The target is a thioesterase domain-containing protein from Pleosporales, possibly a single domain of it: MSGSLHGGAVALLFDICTSTAINAVNREGFWDTGHVSRNLNCTYMRPAPEGAKVFVESWVVHLGKRMGLTAGVMKLDSLDGKVCYSCEHGKASVGSSSL

The starting binder is a nanobody: QVQLVESGGGLVQAGGSLRLSCAVSGRTSDIFAIGWFRQAPGKEREFVATILWSYNVYLYADSVKGRFTISRDTAKNMVFLQMNSLKIEDTALYYCAVIDNPDGYYPYLPNYYDYWGQGTQVTVSS

Backbone model:
Amino acid sequence: MSGSLHGGAVALLFDICTSTAINAVNREGFWDTGHVSRNLNCTYMRPAPEGAKVFVESWVVHLGKRMGLTAGVMKLDSLDGKVCYSCEHGKASVGSSSL
Amino acid sequence: QVQLVESGGGLVQAGGSLRLSCAVSGRTSDIFAIGWFRQAPGKEREFVATILWSYNVYLYADSVKGRFTISRDTAKNMVFLQMNSLKIEDTALYYCAVIDNPDGYYPYLPNYYDYWGQGTQVTVSS
């Protein structure tokens, strides 16, 4: 089944990908016992054409003791392509964290 | 039923390249994602890269981004992994895997993949 990348799927993918970015930089006792979303803000700058390749990049902007910010972009055609969608994702650590 | 066959593994020097292939057969009309995982000895399976088939979305692990390229041949239900600038830490058994559930939600985790190949060994030497 083929389909266009619709706005709901964009938001879900950003939620998943930006949350996963925390796991790449966490450590024992720091953001390793779960985290929850505080907000998820997606910007739909330009529509991806039907059938276009879309590449997702995500990263941690900042992690404090309890609160953090992650971000992501979706790019057309390649990892160096034009940004079509972007996201800012506010996160909170569920467990105790120490810096 | 979905069947996966990986090929293209082998022994290569650090800095070299390999291209892995994955042929997917059987009931392929419901494929949501086809991707690659790897497992080094004594470690858990690690996400490498995946294509969300219906969305045409490409996801990469940070450790391989820029070095590995996942691609596909939609007509043949094949997926490829071009691995460039190989490092010793890329040594692993590489698996192709499929999510055939349209409600598959977490392409980074192996337990969300419904079907797996037997794996193809990639060994990078110094």

Residues are numbered sequentially along each chain, without an antibody numbering scheme. The target's site combines an N-terminal loop (Met1 to Leu5), a mostly hydrophobic helix face (Ala9 to Thr20) and an exposed strand (Val54 to Glu57). The binder's CDR2 pairs with that strand, while CDR3 lies against the helix. All structures here are computed, and every effect on binding is a judgment drawn from those models, not a measurement. Each variant is built on the incumbent, the best design so far.

## Variant 1

What does Y55Q+Y58Q+Y105H do? Predicted affinity is far lower, and no reliable complex emerges. In the starting binder, Tyr55 rests on target Ser4, Leu5 and Ala9, Tyr58 covers target Lys53 and Phe55, and Tyr105 only grazes the helix. Glutamine can still make backbone hydrogen bonds, but it lacks a ring's broad surface, which may be the loss that matters.

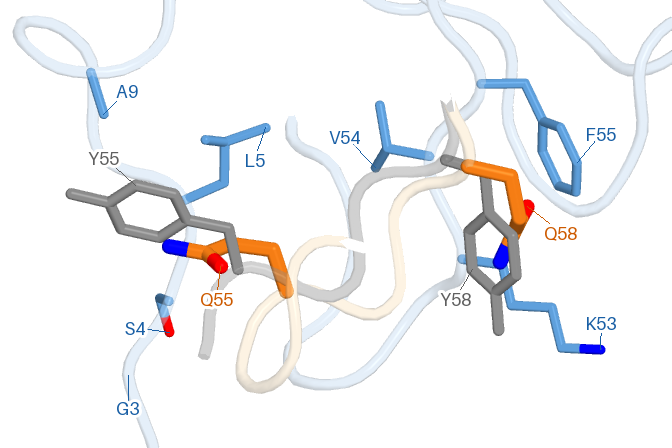
Y55Q and Y58Q, overlaid on the earlier pose near target Leu5, Ala9, Lys53 and Phe55, with old side chains gray, new ones orange and target residues blue. Here and below, any dashes link polar atoms that lie close in one sampled model; a bond that most other predictions lack is treated as absent in the text.

## Variant 2

How does Y55L+Y106R fare? It is predicted to weaken binding greatly, leaving the placement uncertain. Binder Tyr106 normally lies against target Ile16 and hydrogen bonds to Thr20. Arginine would bring charge to that largely nonpolar patch, while leucine offers target Leu5 and Ala9 less surface than tyrosine. Either could be responsible.

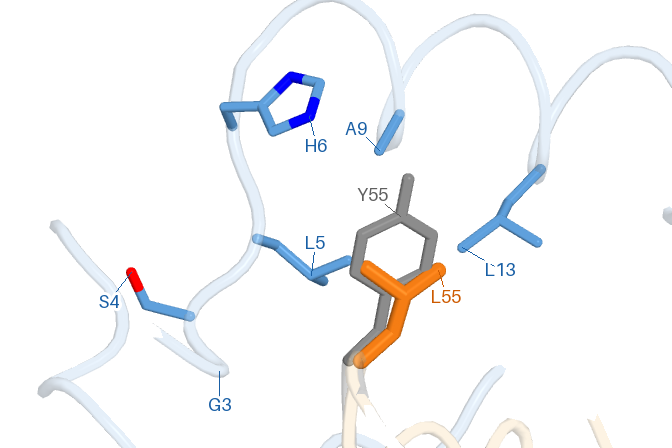
Y55L beside target Ser4, Leu5, Ala9 and Leu13.

## Variant 3

What follows from L52R+N56D+Y105I? The variant comes out far behind in the prediction, without a dependable pose. The binder's Leu52 meets target Leu13, an awkward neighbor for arginine. Its Asn56 hydrogen bonds to the backbone of target Gly51 and Ala52, and aspartate lacks the amide that could donate such bonds.

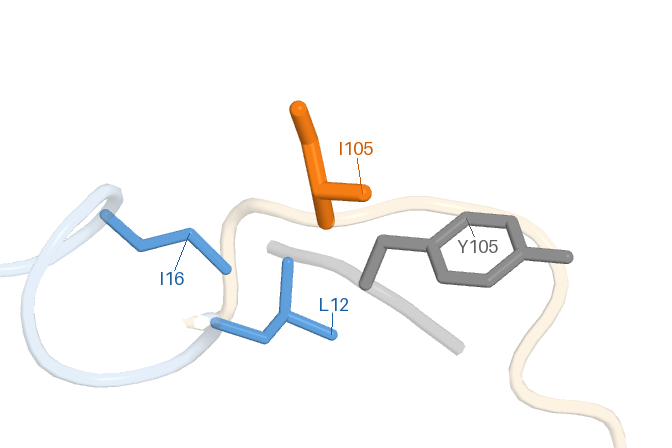
Y105I, superimposed on the earlier pose near target Leu12 and Ile16.

## Variant 4

Where does S29F+N56S+L59W land? Predicted affinity decreases sharply, and the model cannot settle on a complex. Serine may be too short to reproduce binder Asn56's bonds, and tryptophan may crowd the spot where binder Leu59 meets target Val56. Binder Ser29 only brushes target Met1 to begin with.

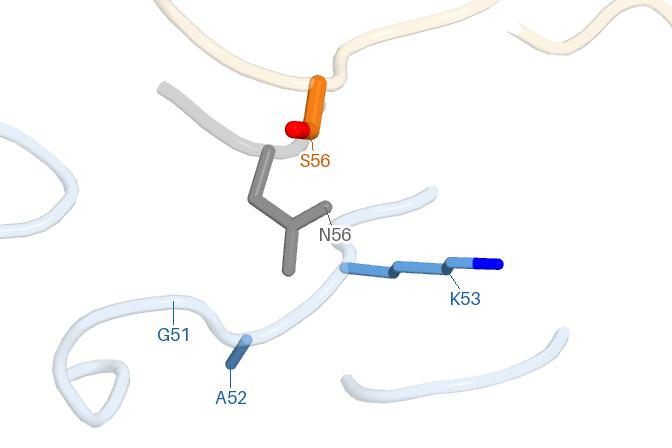
N56S next to target Gly51, Ala52 and Lys53.

## Variant 5

What is the effect of L52I+Y108F+Y112E? It is predicted to be deleterious. Binder Ile52 scarcely reaches target Leu13, and Phe108 keeps target Thr20 but loses tyrosine's contacts with Ile16 and Cys17. Binder position 112 stays clear of the target. CDR2 also slips from target Ala52 and Leu5, though binder Tyr60 gains target Leu79. The interface seems looser overall, with no single mutation clearly at fault.

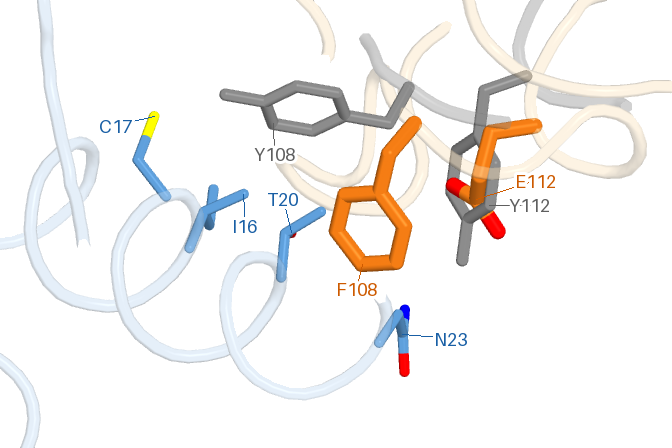
Y108F and Y112E, shown with target Ile16, Cys17 and Thr20.

## Variant 6

How does V57F+Y106E+Y108F compare? Predicted affinity is much lower, with no trustworthy docking. Binder Val57 nestles among target Leu5, Leu13 and Val54, where a phenyl ring may not fit. Glutamate at binder position 106 would also replace a ring with a charge beside target Ile16.

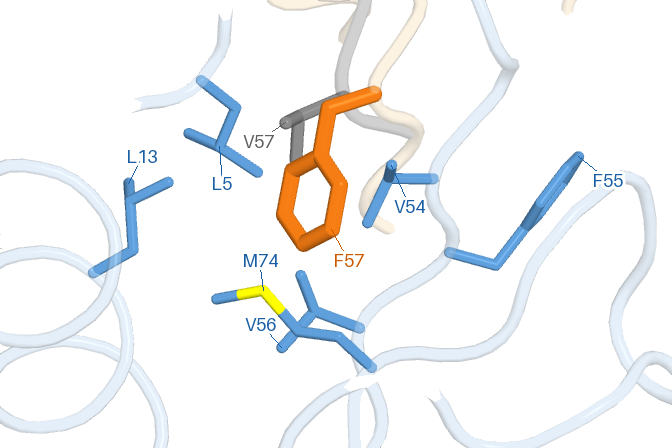
V57F, laid over the earlier pose among target Leu5, Leu13 and Val54.

## Variant 7

What happens with S29M+Y55W? It is predicted to strengthen binding, and becomes the incumbent. Binder Trp55 keeps target Leu5 and Ala9 and trades Ser4 for Leu13, so its larger ring spans a more hydrophobic patch. Binder Met29 makes no lasting contact. Tryptophan is therefore the likelier cause, although the mutations are not tested separately.

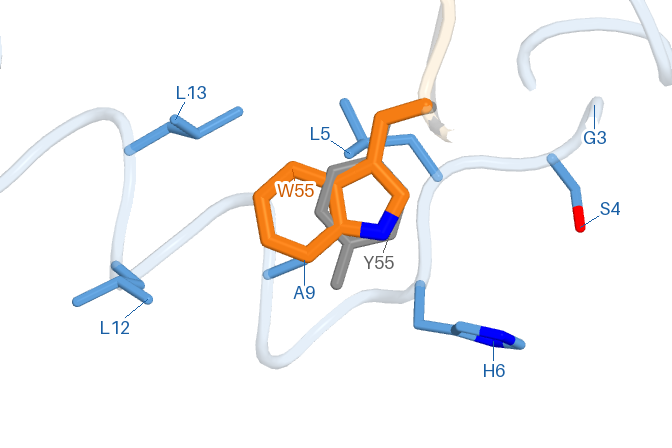
Y55W among target Leu5, Ala9 and Leu13.

## Variant 8

What comes of L59Y+Y105T+Y106W? Predicted affinity falls far below the incumbent's, and the pose is unresolved. Larger rings replace the binder residues facing target Val56 and Ile16, and the tyrosine hydroxyl available to target Thr20 disappears. Crowding is plausible, but there are no reliable contacts to confirm it.

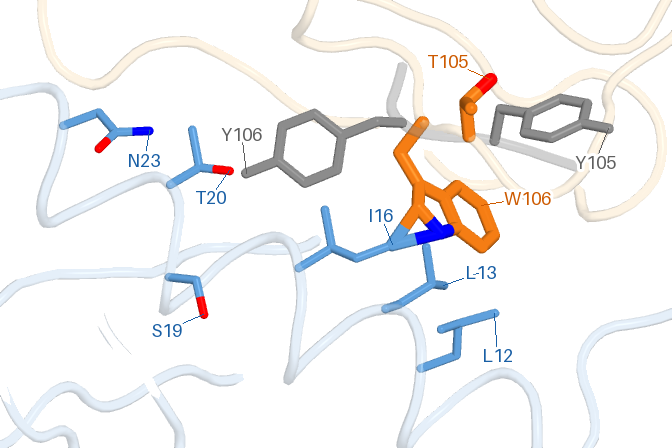
Y106W and Y105T near target Leu12, Ile16 and Thr20.

## Variant 9

How does L52I+Y106L+Y108F turn out? It comes out behind in the prediction. Binder Ile52 again only skims target Leu13, but this time Phe108 retains target Ile16, Cys17 and Thr20. Binder Leu106 still touches Ile16 yet cannot hydrogen bond to Thr20, which may account for part of the decline.

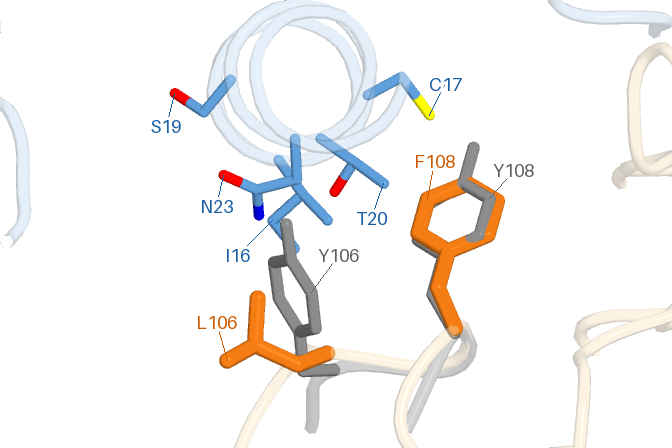
Y108F and Y106L against target Ile16, Cys17 and Thr20.

## Variant 10

What does L52P+Y58L+Y108F bring? It is predicted to be strongly deleterious, and the binder docks differently. Its Pro52 now meets target Val25, its Phe108 moves to target Trp59 and Val61, and its Leu58 loses the strand entirely. Proline may distort CDR2, while leucine removes the ring that covered target Lys53 and Phe55.

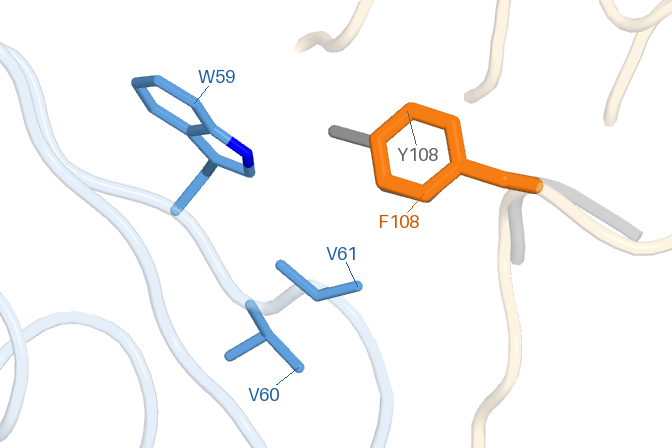
Y108F near target Trp59, Val60 and Val61, with the old binder superimposed on the new pose.

## Variant 11

What is the outcome of Y58V+Y106D+Y108S? Predicted affinity decreases steeply, and no convincing complex forms. Small side chains replace the binder's rings over target Phe55 on the strand and Ile16 on the helix. Both halves of the interface probably lose nonpolar cover at once.

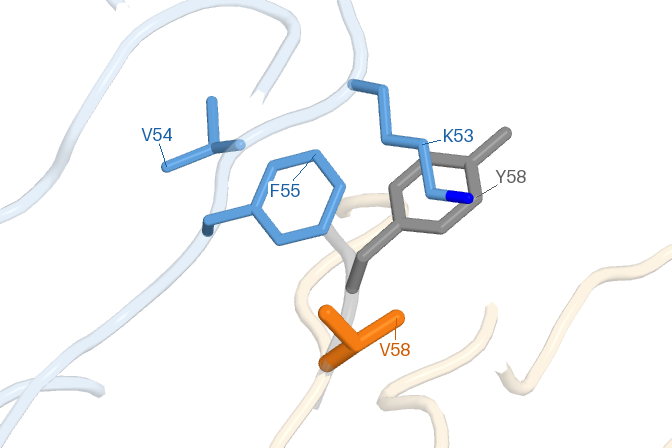
Y58V beside target Lys53, Val54 and Phe55.

## Variant 12

How does W55Y+Y106L perform? It is predicted to weaken binding greatly. Binder Tyr55 holds target Leu5 and Ala9 but gives up Leu13, and binder Leu106 again keeps target Ile16 without the bond to Thr20. The drop exceeds that of variant 9, which has Leu106 but retains Trp55. That supports a role for tryptophan, though other positions differ too.

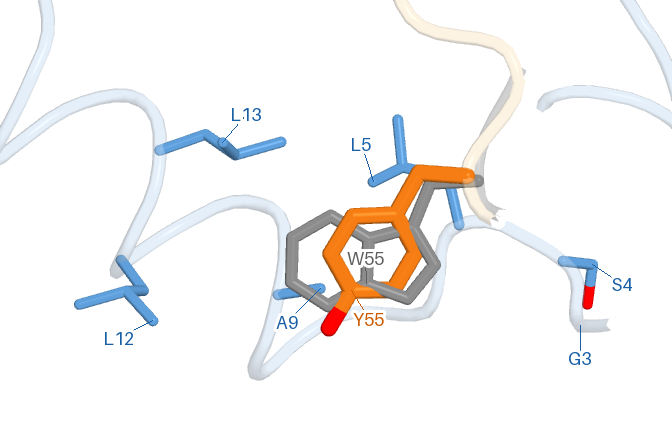
W55Y near target Leu5, Ala9 and Leu13.

## Variant 13

What does D30S+G104P+Y105L change? Predicted affinity increases, making this the incumbent. Binder Leu105 settles against target Ile16, which tyrosine only grazed, and binder Pro107 takes over from Tyr106 on the same residue. Binder Phe32 and Pro102 also reach target Met1. Neither Ser30 nor Pro104 holds a contact, but proline may stiffen CDR3 in a useful shape. The credit cannot be divided.

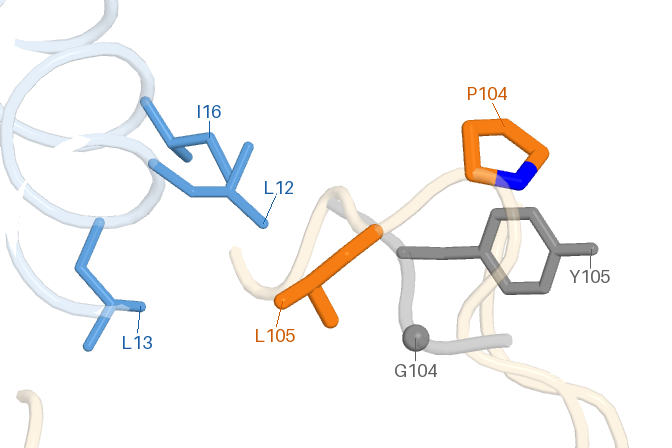
Y105L and G104P by target Leu12, Leu13 and Ile16.

## Variant 14

Where does S54Y+L109I+Y112N leave the design? It comes out far behind in the prediction. Binder position 54 switches from target Ser2 to Met1, which binder Phe32 and Pro102 release. Positions 109 and 112 remain off the target, yet CDR3 rearranges: Leu105 leaves target Ile16, Tyr106 returns to it, and Pro104 meets target Leu12. These outlying mutations may alter the loop's support.

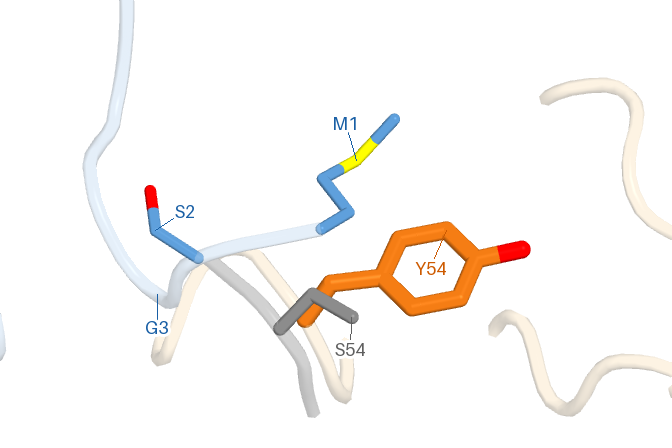
S54Y alongside target Met1, Ser2 and Gly3.

## Variant 15

What results from L52V+S54Y+Y108F? Predicted affinity is higher, and this variant becomes the incumbent. Binder Tyr54 now lies along target Met1, Ser2 and Gly3, with a backbone hydrogen bond to Gly3, and binder Trp55 gains a bond to the backbone of target Ser4. These gains seem to outweigh Val52 losing target Leu13, and Phe32 and Pro102 losing target Met1. Binder Phe108 preserves tyrosine's helix contacts. Since S54Y also appears in variant 14, its value seems to depend on its companions.

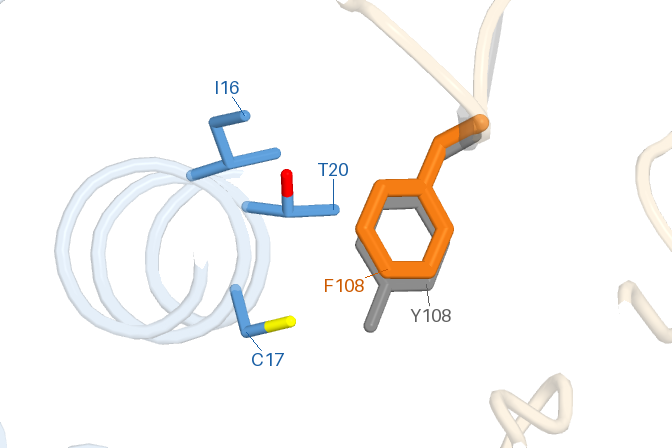
Y108F facing target Ile16, Cys17 and Thr20.

## Variant 16

How does N56T+L105P+F108L measure up? It is predicted to be highly deleterious. Binder Thr56 keeps hydrogen bonds to target Ala52 and Val54 but loses the one to Gly51, along with the contact with Lys53. Binder Trp55 loses its bond to target Ser4. On the helix, binder Pro105 hardly reaches target Ile16, and Tyr106 replaces Pro107 there, while Leu108 touches the same residues as phenylalanine. Several small losses probably add up.

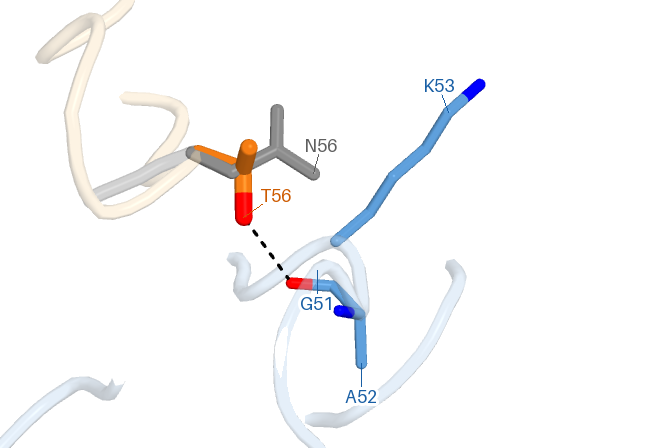
N56T beside target Gly51, Ala52 and Lys53.

## Variant 17

What does Y54K+P104S+L105Y do? Predicted affinity is lower. Binder Lys54 only brushes target Ser2 and Gly3, without the Met1 contact or the backbone bond. Binder Tyr105 turns to target Leu12, and Pro107 leaves target Ile16. Ser104, like proline, makes no persistent contact. Lysine probably covers the target's loop less well than a flat ring, and CDR3 may lose its fit as well.

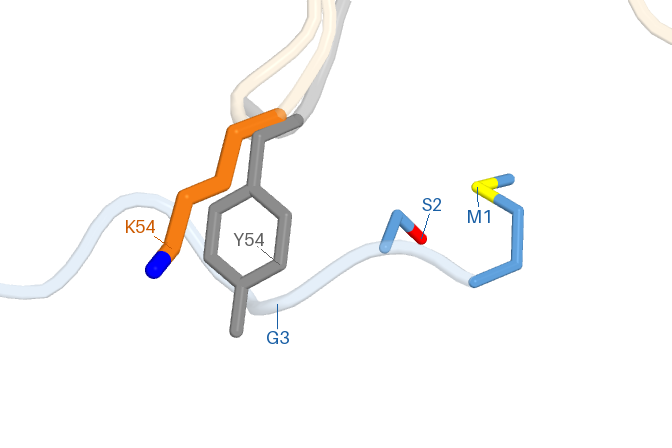
Y54K near target Met1, Ser2 and Gly3.

## What the target wants

The best design is variant 15, which comes out far ahead of the start in the prediction and has a confidently modelled interface. It carries S29M+D30S+L52V+S54Y+Y55W+G104P+Y105L+Y108F.

Its sequence is: QVQLVESGGGLVQAGGSLRLSCAVSGRTMSIFAIGWFRQAPGKEREFVATIVWYWNVYLYADSVKGRFTISRDTAKNMVFLQMNSLKIEDTALYYCAVIDNPDPLYPFLPNYYDYWGQGTQVTVSS

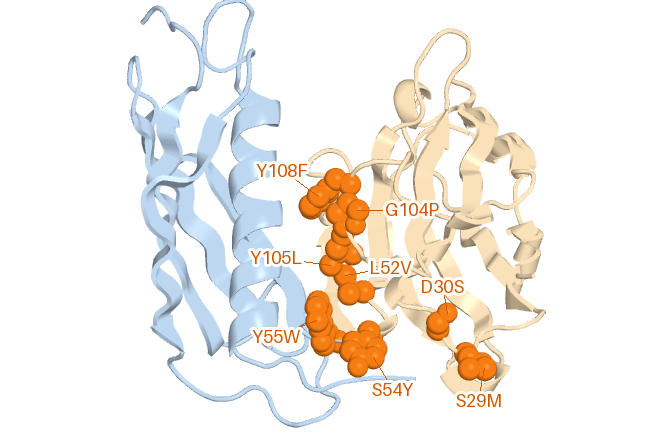
The final complex, with the target pale blue, the binder pale orange and side chains that differ from the start as orange spheres.

The predictions favor a CDR2 that pairs with the target's strand and covers the neighboring nonpolar surface. On the binder, that means tyrosine at 54 along the target's N-terminus, in the right context, and tryptophan at 55 across target Leu5, Ala9 and Leu13. Asn56 supplies hydrogen bonds to the target backbone, compact Val57 fits beside target Leu5 and Leu13, Tyr58 covers target Lys53 and Phe55, and Leu59 meets target Val56. Framework Tyr60 and Lys65 extend the interface to target Phe55 and Leu79.

On the helix, the predictions favor hydrophobic binder residues around target Ile16: Leu105, Pro107 and an aromatic ring at 108 that also reaches Cys17 and Thr20. Binder Tyr106 is worth keeping, since every variant replacing it falls behind, although it is not among the final design's main contacts.

They disfavor smaller side chains at binder positions 55 and 58, replacement of Asn56, extra bulk at 57 or 59, and charge against the helix. Because every variant combines mutations, these preferences remain inferences.